The target is a GNAT family acetyltransferase from Cellvibrio.

Target sequence: MRTIRRATKDDSEAIAELYRELAPEVSTTVLPERVAVAANSAHTHLLVCDEGGEIIATALVCLCQDVMYGNQPFAIVDNMVVSEHYLREGIGKSLVDYIEDFCAQQDCSKIMLLASSENRSARDFYTAMGYDPDAKIGFVKYRKYFGI

Starting minibinder sequence: SSYADKFVDLPIIYRDPDDPGKEVEANIYAKIEDGKLVNAMIIDKDGELEVYMNYDDLREFLKEKLGMSEEEIDKIMEKLEEKLEEKLKELEEQ

Structure prediction before any mutation:
């Protein structure tokens, strides 16, 4: 049985392995206690795709409280990765479909995400899923540049 | 709203697998495509259960993961079908 569900702390090692695939050139640290906090958060929805007990994909969905559109939140999606062993099985589409259905159930006004400008594969994927790469301009300032 | 037109929803009660004396309220949201239910999402009020699957896997999930009896499951599946029929009639009358 293949399900998309919230992660628990027991998924931490599998998520860490997926993050190494997502960002092999950077050091990442997945702390089980932070995964456990996300599992109990009303706003942070760390998701995994579970294939018969094997964790084959993950995504992070953050519901941002807003005051511009009544009670409607908006969502930020990040850290989406499908295991390289399960590519071309429609898992990425299944994650995006679930995220959209979940965000609709939560009455979100929009879903926003960023991909590296150099990641054409991600750009093509999200564009095919109906995400507009030209709707906004992304501005990123990394912590080492704070104050500059 | 357009969201309400794309789903049927059904409140359910299940017994917490980790605390068998505790009943938990949740909702099933089943997505309508081409006059059929295609996906199911189950969310409880406290957010402890949040899961998504193909609709064809829903019966197995209710049995194996939530420990429901065949009688409980049959009633749930019947109610989901009734709600689908009601929703389809409403959409045709618009």
């Amino acid at each position: 049985m293949r399900t998309i569900r919230r992660a628990t702390k027991d998924d931490s090692e599998a998520i860490a392995e997926l993050y190494r695939e997502l960002a092999p050139e950077v050091s990442t640290t997945v702390l089980p206690e932070r995964v456990a906090v996300a599992a109990n958060s009303a706003h942070t929805h760390l998701l995994v795709c579970d294939e018969g007990g094997e964790i084959i994909a993950t995504a992070l969905v953050c519901l941002c409280q807003d005051v511009m559109y009544g009670n409607q939140p908006f969502a930020i999606v990040d850290n989406m990765v499908v295991s390289e062993h399960y590519l071309r099985e429609g898992i990425g589409k299944s994650l995006v479909d679930y995220i959209e259905d979940f965000c609709a159930q939560q009455d979100c006004s929009k879903i926003m995400l960023l991909a590296s400008s150099e990641n054409r594969s991600a750009r093509d994927f999200y564009t095919a899923m109906g995400y507009d790469p030209d709707a906004k301009i992304g501005f990123v300032k990394y912590r080492k540049y704070f104050g500059i | 709203s357009s969201y309400a037109d794309k789903f049927v929803d059904l409140p359910i009660i299940y017994r917490d697998p980790d605390d068998p004396g505790k009943e938990v309220e949740a909702n099933i949201y089943a997505k309508i495509e081409d006059g059929k239910l295609v996906n199911a999402m189950i969310i409880d009020k406290d957010g402890e259960l949040e899961v998504y699957m193909n609709y064809d896997d829903l019966r197995e999930f209710l049995k194996e993961k939530l420990g429901m009896s065949e009688e409980e499951i049959d009633k749930i599946m019947e109610k989901l079908e009734e709600k689908l029929e009601e929703k389809l009639k409403e959409l045709e009358e618009q």

Every structure and binding outcome here is a computer prediction, not a measurement.

## Variant 1: K31R

The complex with the binder bearing K31R is predicted to be much looser than with the starting design, our first baseline. The binder's Lys31, on its second strand, forms a salt bridge with Asp101 on a target helix. Arginine keeps the charge, yet no reliable bound structure emerges, so I suspect shape matters too.

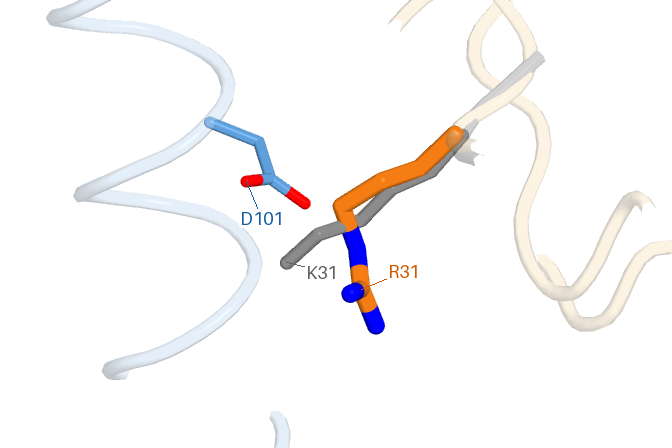
K31R laid onto the earlier design's pose near target Asp101, with the old side chain gray, the new one orange and the target blue. Only one of the repeated predictions is pictured each time, with dashes for its possible hydrogen bonds; the text follows the consensus of the predictions, so the two can differ.

## Variant 2: V51F

Introducing V51F into the binder decreases its predicted affinity. Val51, on the binder's fourth strand, rests against target Thr3 and Arg5. With phenylalanine the binder's placement is uncertain; perhaps compact, strand-favoring valine fits here better than a ring.

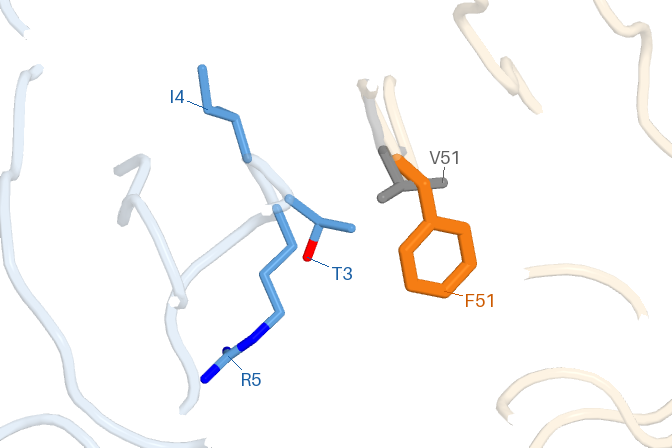
V51F beside target Thr3, Ile4 and Arg5.

## Variant 3: K31I+E50W

A quick look at K31I+E50W: the pair seems to hurt predicted binding badly. It removes the lysine that pairs with target Asp101, along with a fourth-strand glutamate that makes polar contacts with target Arg6, His45 and Tyr98. We have no dependable structure and cannot divide the blame between the substitutions.

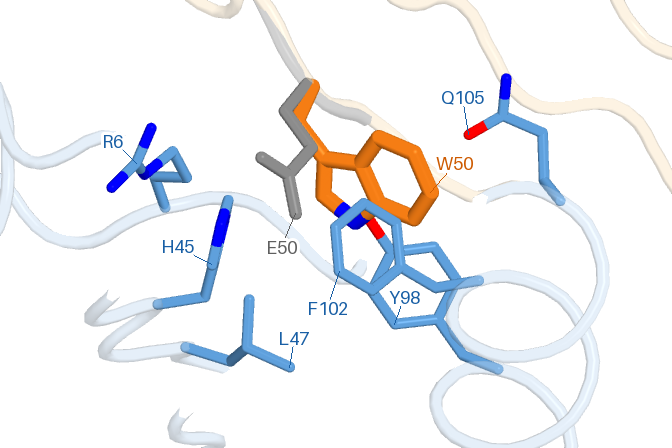
E50W laid onto the earlier design's pose, among target residues including Arg6, His45, Tyr98 and Phe102.

## Variant 4: V51Q

My expectation is that V51Q weakens binding. Glutamine is longer and more polar than the valine lying against target Thr3 and Arg5, and its own contacts cannot be assigned. Two quite different replacements now suggest a preference for a short, branched side chain.

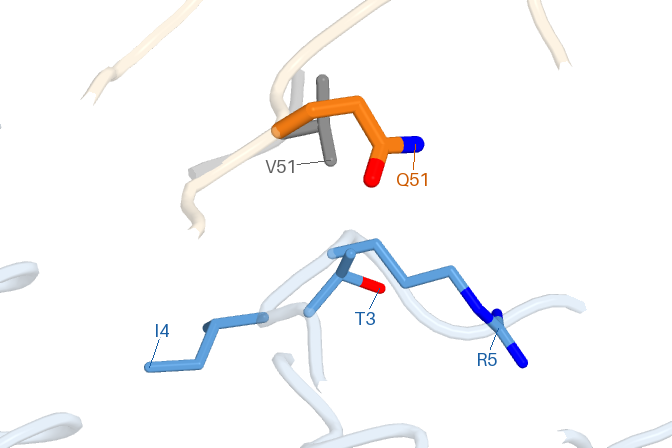
V51Q beside target Thr3, Ile4 and Arg5.

## Variant 5: M41W

The M41W variant is expected to bind far less avidly than the baseline. Met41, on the binder's third strand, nestles among Tyr98, Phe102 and Gln105 of the target helix. Tryptophan yields no trustworthy arrangement, possibly because its rigid rings cannot adapt as methionine does.

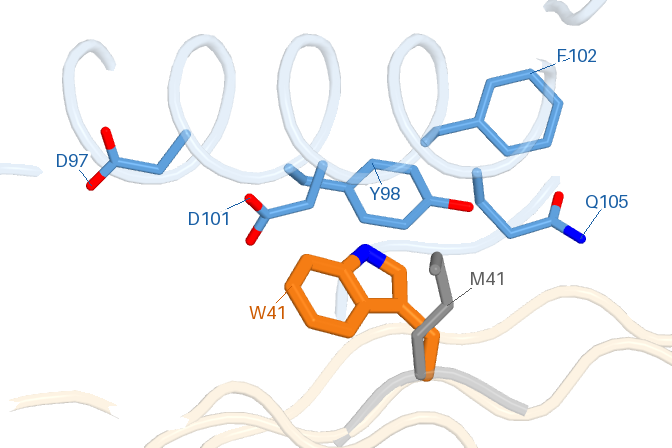
M41W laid onto the earlier design's pose, near target Tyr98, Asp101, Phe102 and Gln105.

## Variant 6: E50T

With E50T, the complex is predicted to be much tighter than with the baseline, and we carry this substitution forward. The binder's Glu50 has a salt bridge and a backbone hydrogen bond with target Arg6, plus hydrogen bonds to target His45 and Tyr98. Threonine keeps only the packing against target Arg6 and Phe102. Elsewhere, binder Met41 gains contact with target Asp101, while binder Tyr29 loses its hydrogen bond to target Gln105.

So the contacts alone do not explain the gain. One possibility is that stripping water from glutamate costs more than its bonds repay, while small, branched threonine suits a strand.

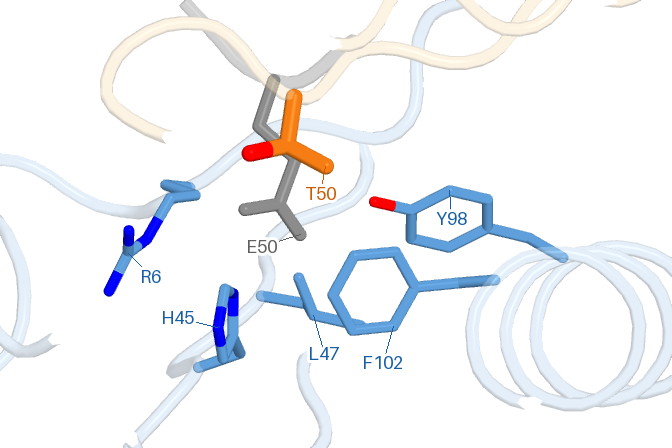
E50T among target Arg6, His45, Leu47, Tyr98 and Phe102.

## Variant 7: G47I

Introducing G47I leaves predicted affinity essentially unchanged. This binder loop position keeps its backbone hydrogen bond to target Arg6, and isoleucine adds contact with target His45 and Phe102. Perhaps losing glycine's backbone freedom offsets the extra packing. We keep glycine.

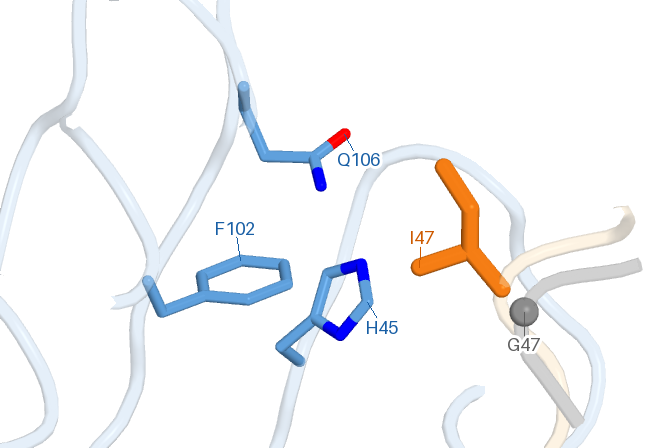
G47I near target His45, Phe102 and Gln106.

## Variant 8: E48K

A quick look at E48K: it seems to help predicted binding, so it joins E50T in the baseline. Glutamate in this binder loop only grazes target Arg6, and lysine only grazes target Arg6 and Asn40. Such faint contacts do not account for the improvement.

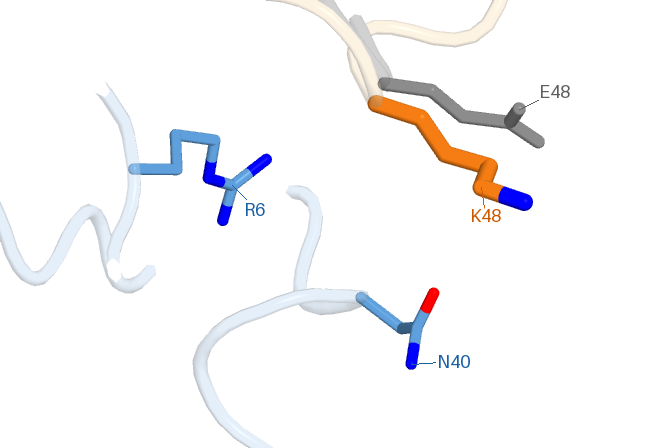
E48K near target Arg6 and Asn40.

## Variant 9: Y52F

I expect Y52F to weaken binding greatly. Tyr52, on the binder's fourth strand, pairs its backbone with target Ile4 and leans against both that residue and target Tyr98. Phenylalanine lacks only the hydroxyl, yet the binder can no longer be placed reliably. That suggests the polar tip matters, although no baseline hydrogen bond is evident to explain why.

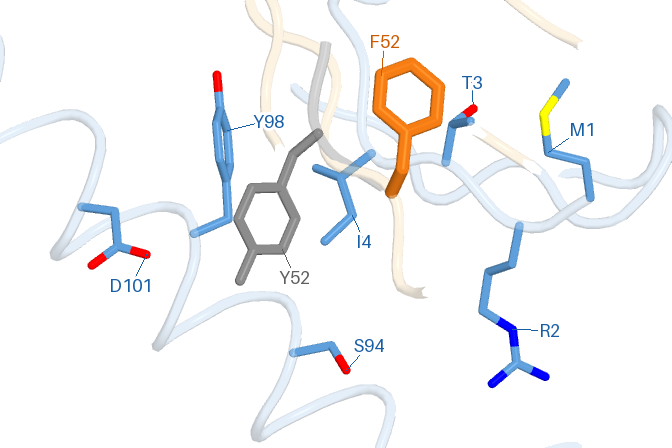
Y52F laid onto the earlier design's pose, among target residues including Ile4, Ser94, Tyr98 and Asp101.

## Variant 10: Y3F+F61Y

The Y3F+F61Y variant is predicted to bind more avidly than the baseline, and both substitutions are carried forward. In the binder's N-terminal loop, position 3 gives up a hydrogen bond to target Asp101, keeps touching target Ala104 and adds target Gln105. On the binder's first helix, position 61 stays against target Met1 and now reaches target Thr3.

Binder Thr50 also picks up a backbone hydrogen bond with target Arg6. Broader packing and better strand pairing may both contribute, but we cannot credit either substitution alone.

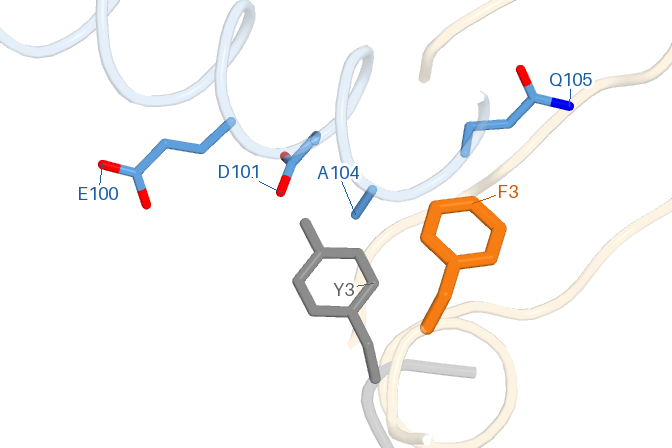
Y3F beside target Glu100, Asp101, Ala104 and Gln105.

## Variant 11: Y29N

The complex with the binder bearing Y29N is expected to be looser than with the baseline. In the current baseline, Tyr29 on the binder's second strand lies against target Gln105 and once again hydrogen bonds to it. Asparagine hardly reaches that residue, and binder Met41 loses contact with target Asp101. Polarity without reach appears insufficient.

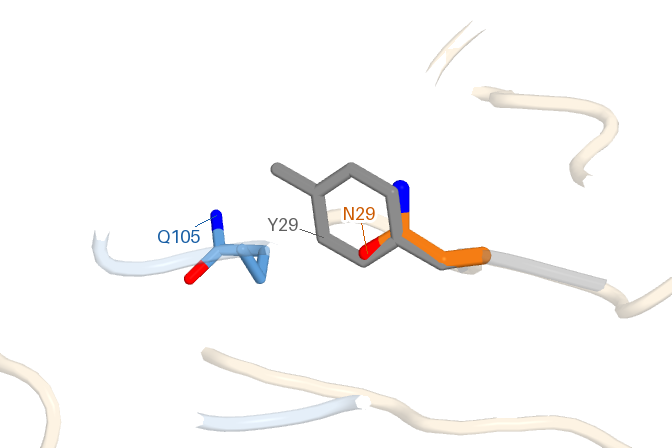
Y29N beside target Gln105.

## Variant 12: Y52N

Introducing Y52N decreases the binder's predicted affinity. Asparagine preserves the backbone bond with target Ile4 and the contact with target Tyr98, but loses the packing against Ile4. Binder Thr50 also loses its backbone bond and packing with target Arg6. Taken with the larger setback from phenylalanine, this suggests that both tyrosine's ring and its polar end contribute.

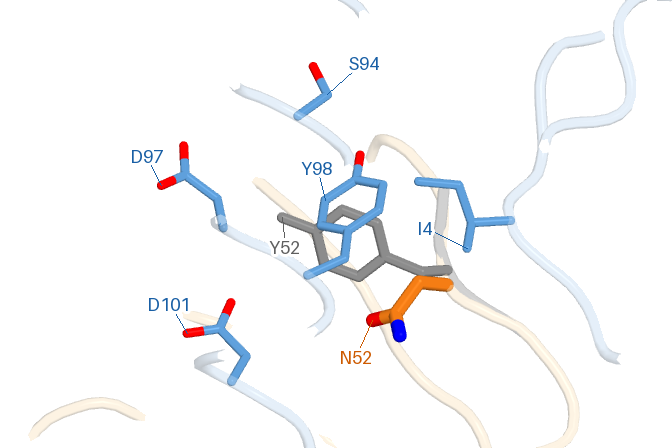
Y52N among target Ile4, Ser94, Asp97, Tyr98 and Asp101.

## Variant 13: F7R

A quick look at F7R: it seems to hurt predicted binding. Phe7, on the binder's first strand, rests against target Asp101, and arginine turns that contact into a salt bridge. But binder Lys31 loses its own bridge and packing with that aspartate, and binder Thr50 loses its backbone bond with target Arg6. The new charge seems to compete for a partner already taken.

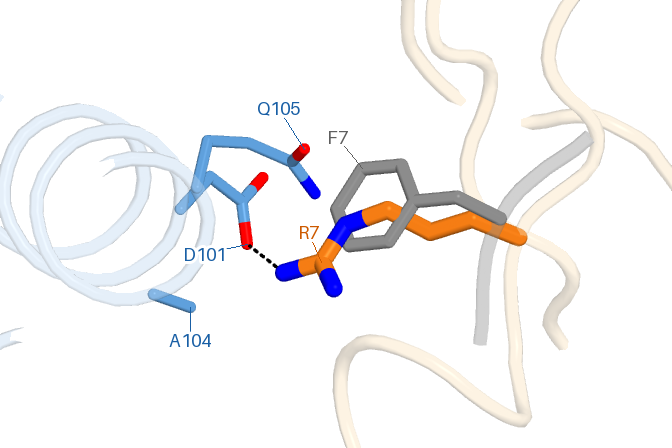
F7R near target Asp101, Ala104 and Gln105.

## Variant 14: K31V

My prediction is that K31V weakens binding. Valine is short and uncharged, so it loses lysine's salt bridge and scarcely meets target Asp101. Binder Lys6 bridges to that aspartate instead, while binder Tyr52 hydrogen bonds to it and contacts target Asp97. Apparently these replacements do not make up for a lysine at position 31.

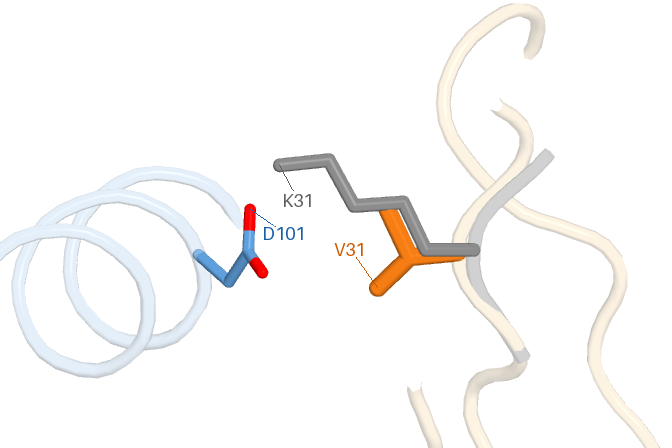
K31V beside target Asp101.

## Variant 15: T50F

The T50F variant is predicted to bind less avidly than the baseline. Phenylalanine retains threonine's contacts with target Arg6 and Phe102 and adds target His45, but the backbone bond with Arg6 disappears. My reading is that a large side chain fits this site poorly, even when it touches more of the target.

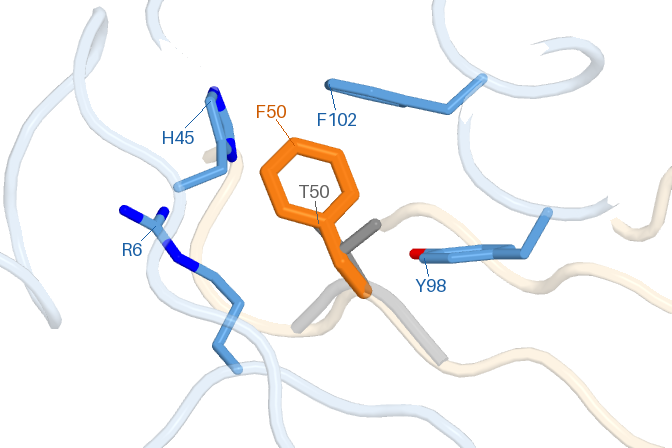
T50F among target Arg6, His45, Tyr98 and Phe102.

## Variant 16: T50V

With T50V, the complex is expected to be about as tight as with the baseline, so threonine stays. Valine gives up the backbone bond with target Arg6 and the packing against target Phe102, and merely brushes target Arg5 and Arg6.

The surroundings shift too. Binder Gly47 moves its hydrogen bond from target Arg6 to Gln106, and binder Lys48 presses against the similarly charged Arg6. Binder Met41 and Val51 lose contact with target Tyr98 and Arg5, respectively. These changes do not explain a tie, but valine resembles threonine in shape, which may be what counts.

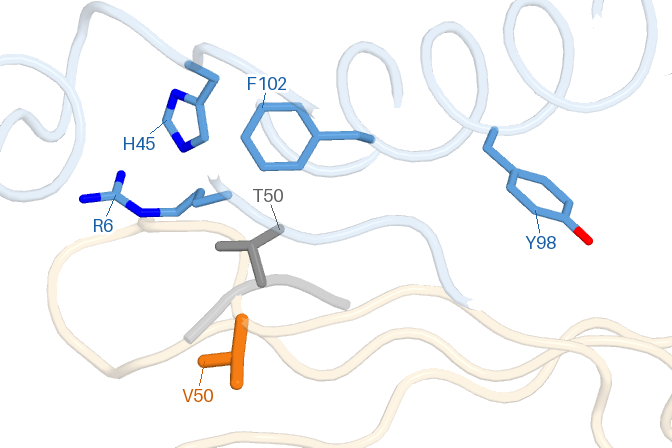
T50V among target Arg6, His45, Tyr98 and Phe102.

## Variant 17: E60R

Introducing E60R leaves predicted affinity about the same, and we keep glutamate. On the binder's first helix, either side chain lies against target Met1. Since reversing the charge makes little difference, this contact probably depends little on electrostatics.

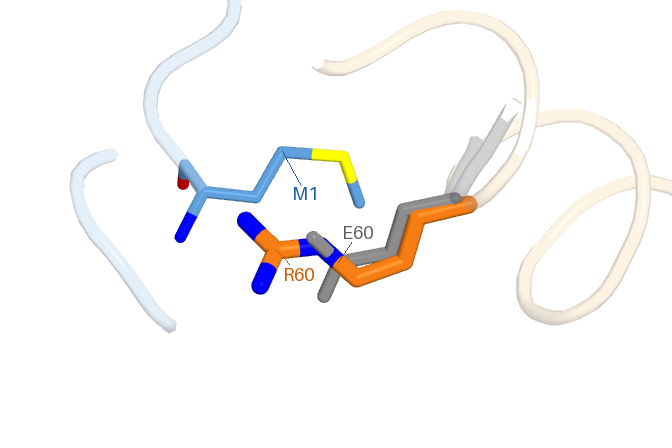
E60R beside target Met1.

## Variant 18: F3Q

A quick look at F3Q: it seems to hurt predicted binding. Glutamine in this binder loop still meets target Ala104 but loses phenylalanine's contact with target Gln105, and binder Tyr29 loses its hydrogen bond to that same residue. The ring may help hold this corner of the interface together.

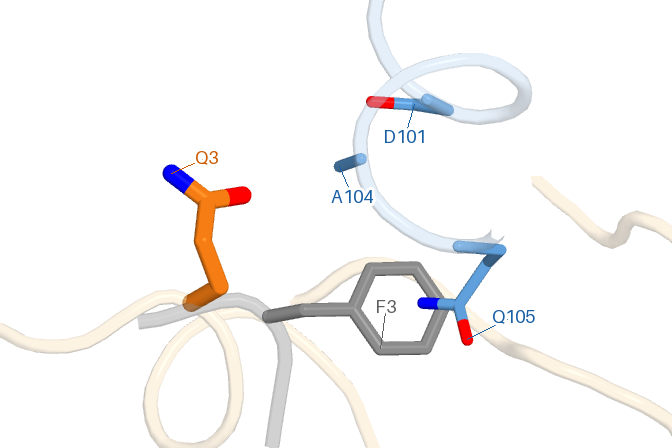
F3Q near target Asp101, Ala104 and Gln105.

## What this target wants

The best design in the series carries Y3F+E48K+E50T+F61Y, and it is predicted to bind far better than the start, with a confidently modelled interface.

Final sequence: SSFADKFVDLPIIYRDPDDPGKEVEANIYAKIEDGKLVNAMIIDKDGKLTVYMNYDDLREYLKEKLGMSEEEIDKIMEKLEEKLEEKLKELEEQ

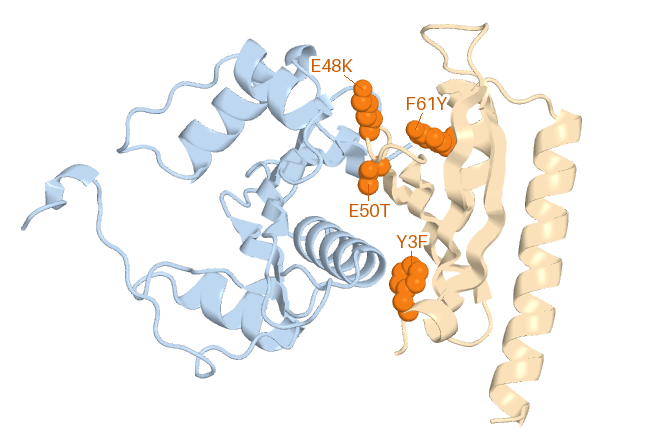
The whole final complex, with the target pale blue, the binder pale orange and the side chains that differ from the start as orange spheres.

So what should we take away? The predictions favor a binder whose fourth strand pairs, backbone to backbone, with target Ile4 and Arg6. Along that binder strand they favor small, branched side chains, threonine or valine at 50 and valine at 51, followed by tyrosine, hydroxyl included, at 52.

Against the target helix that carries Tyr98 through Gln105, they favor the binder's flexible Met41, its long-reaching Tyr29, and Lys31 as the charged partner of target Asp101, with uncharged Phe7 alongside. Binder Ile43 also touches this helix, though no variant tests it. At the edges, binder Phe3 and Tyr61 are favored as a pair, and Lys48 for reasons the contacts leave open. Positions 47 and 60 each tolerate the one substitution tried.

The predictions argue against extra bulk at binder positions 41, 50 and 51, glutamate at 50, trading the rings at 3, 29 or 52 for polar amides, and replacing Lys31 or giving it a rival at position 7. Here an added contact or salt bridge is no guarantee of better predicted binding, so always ask what it displaces.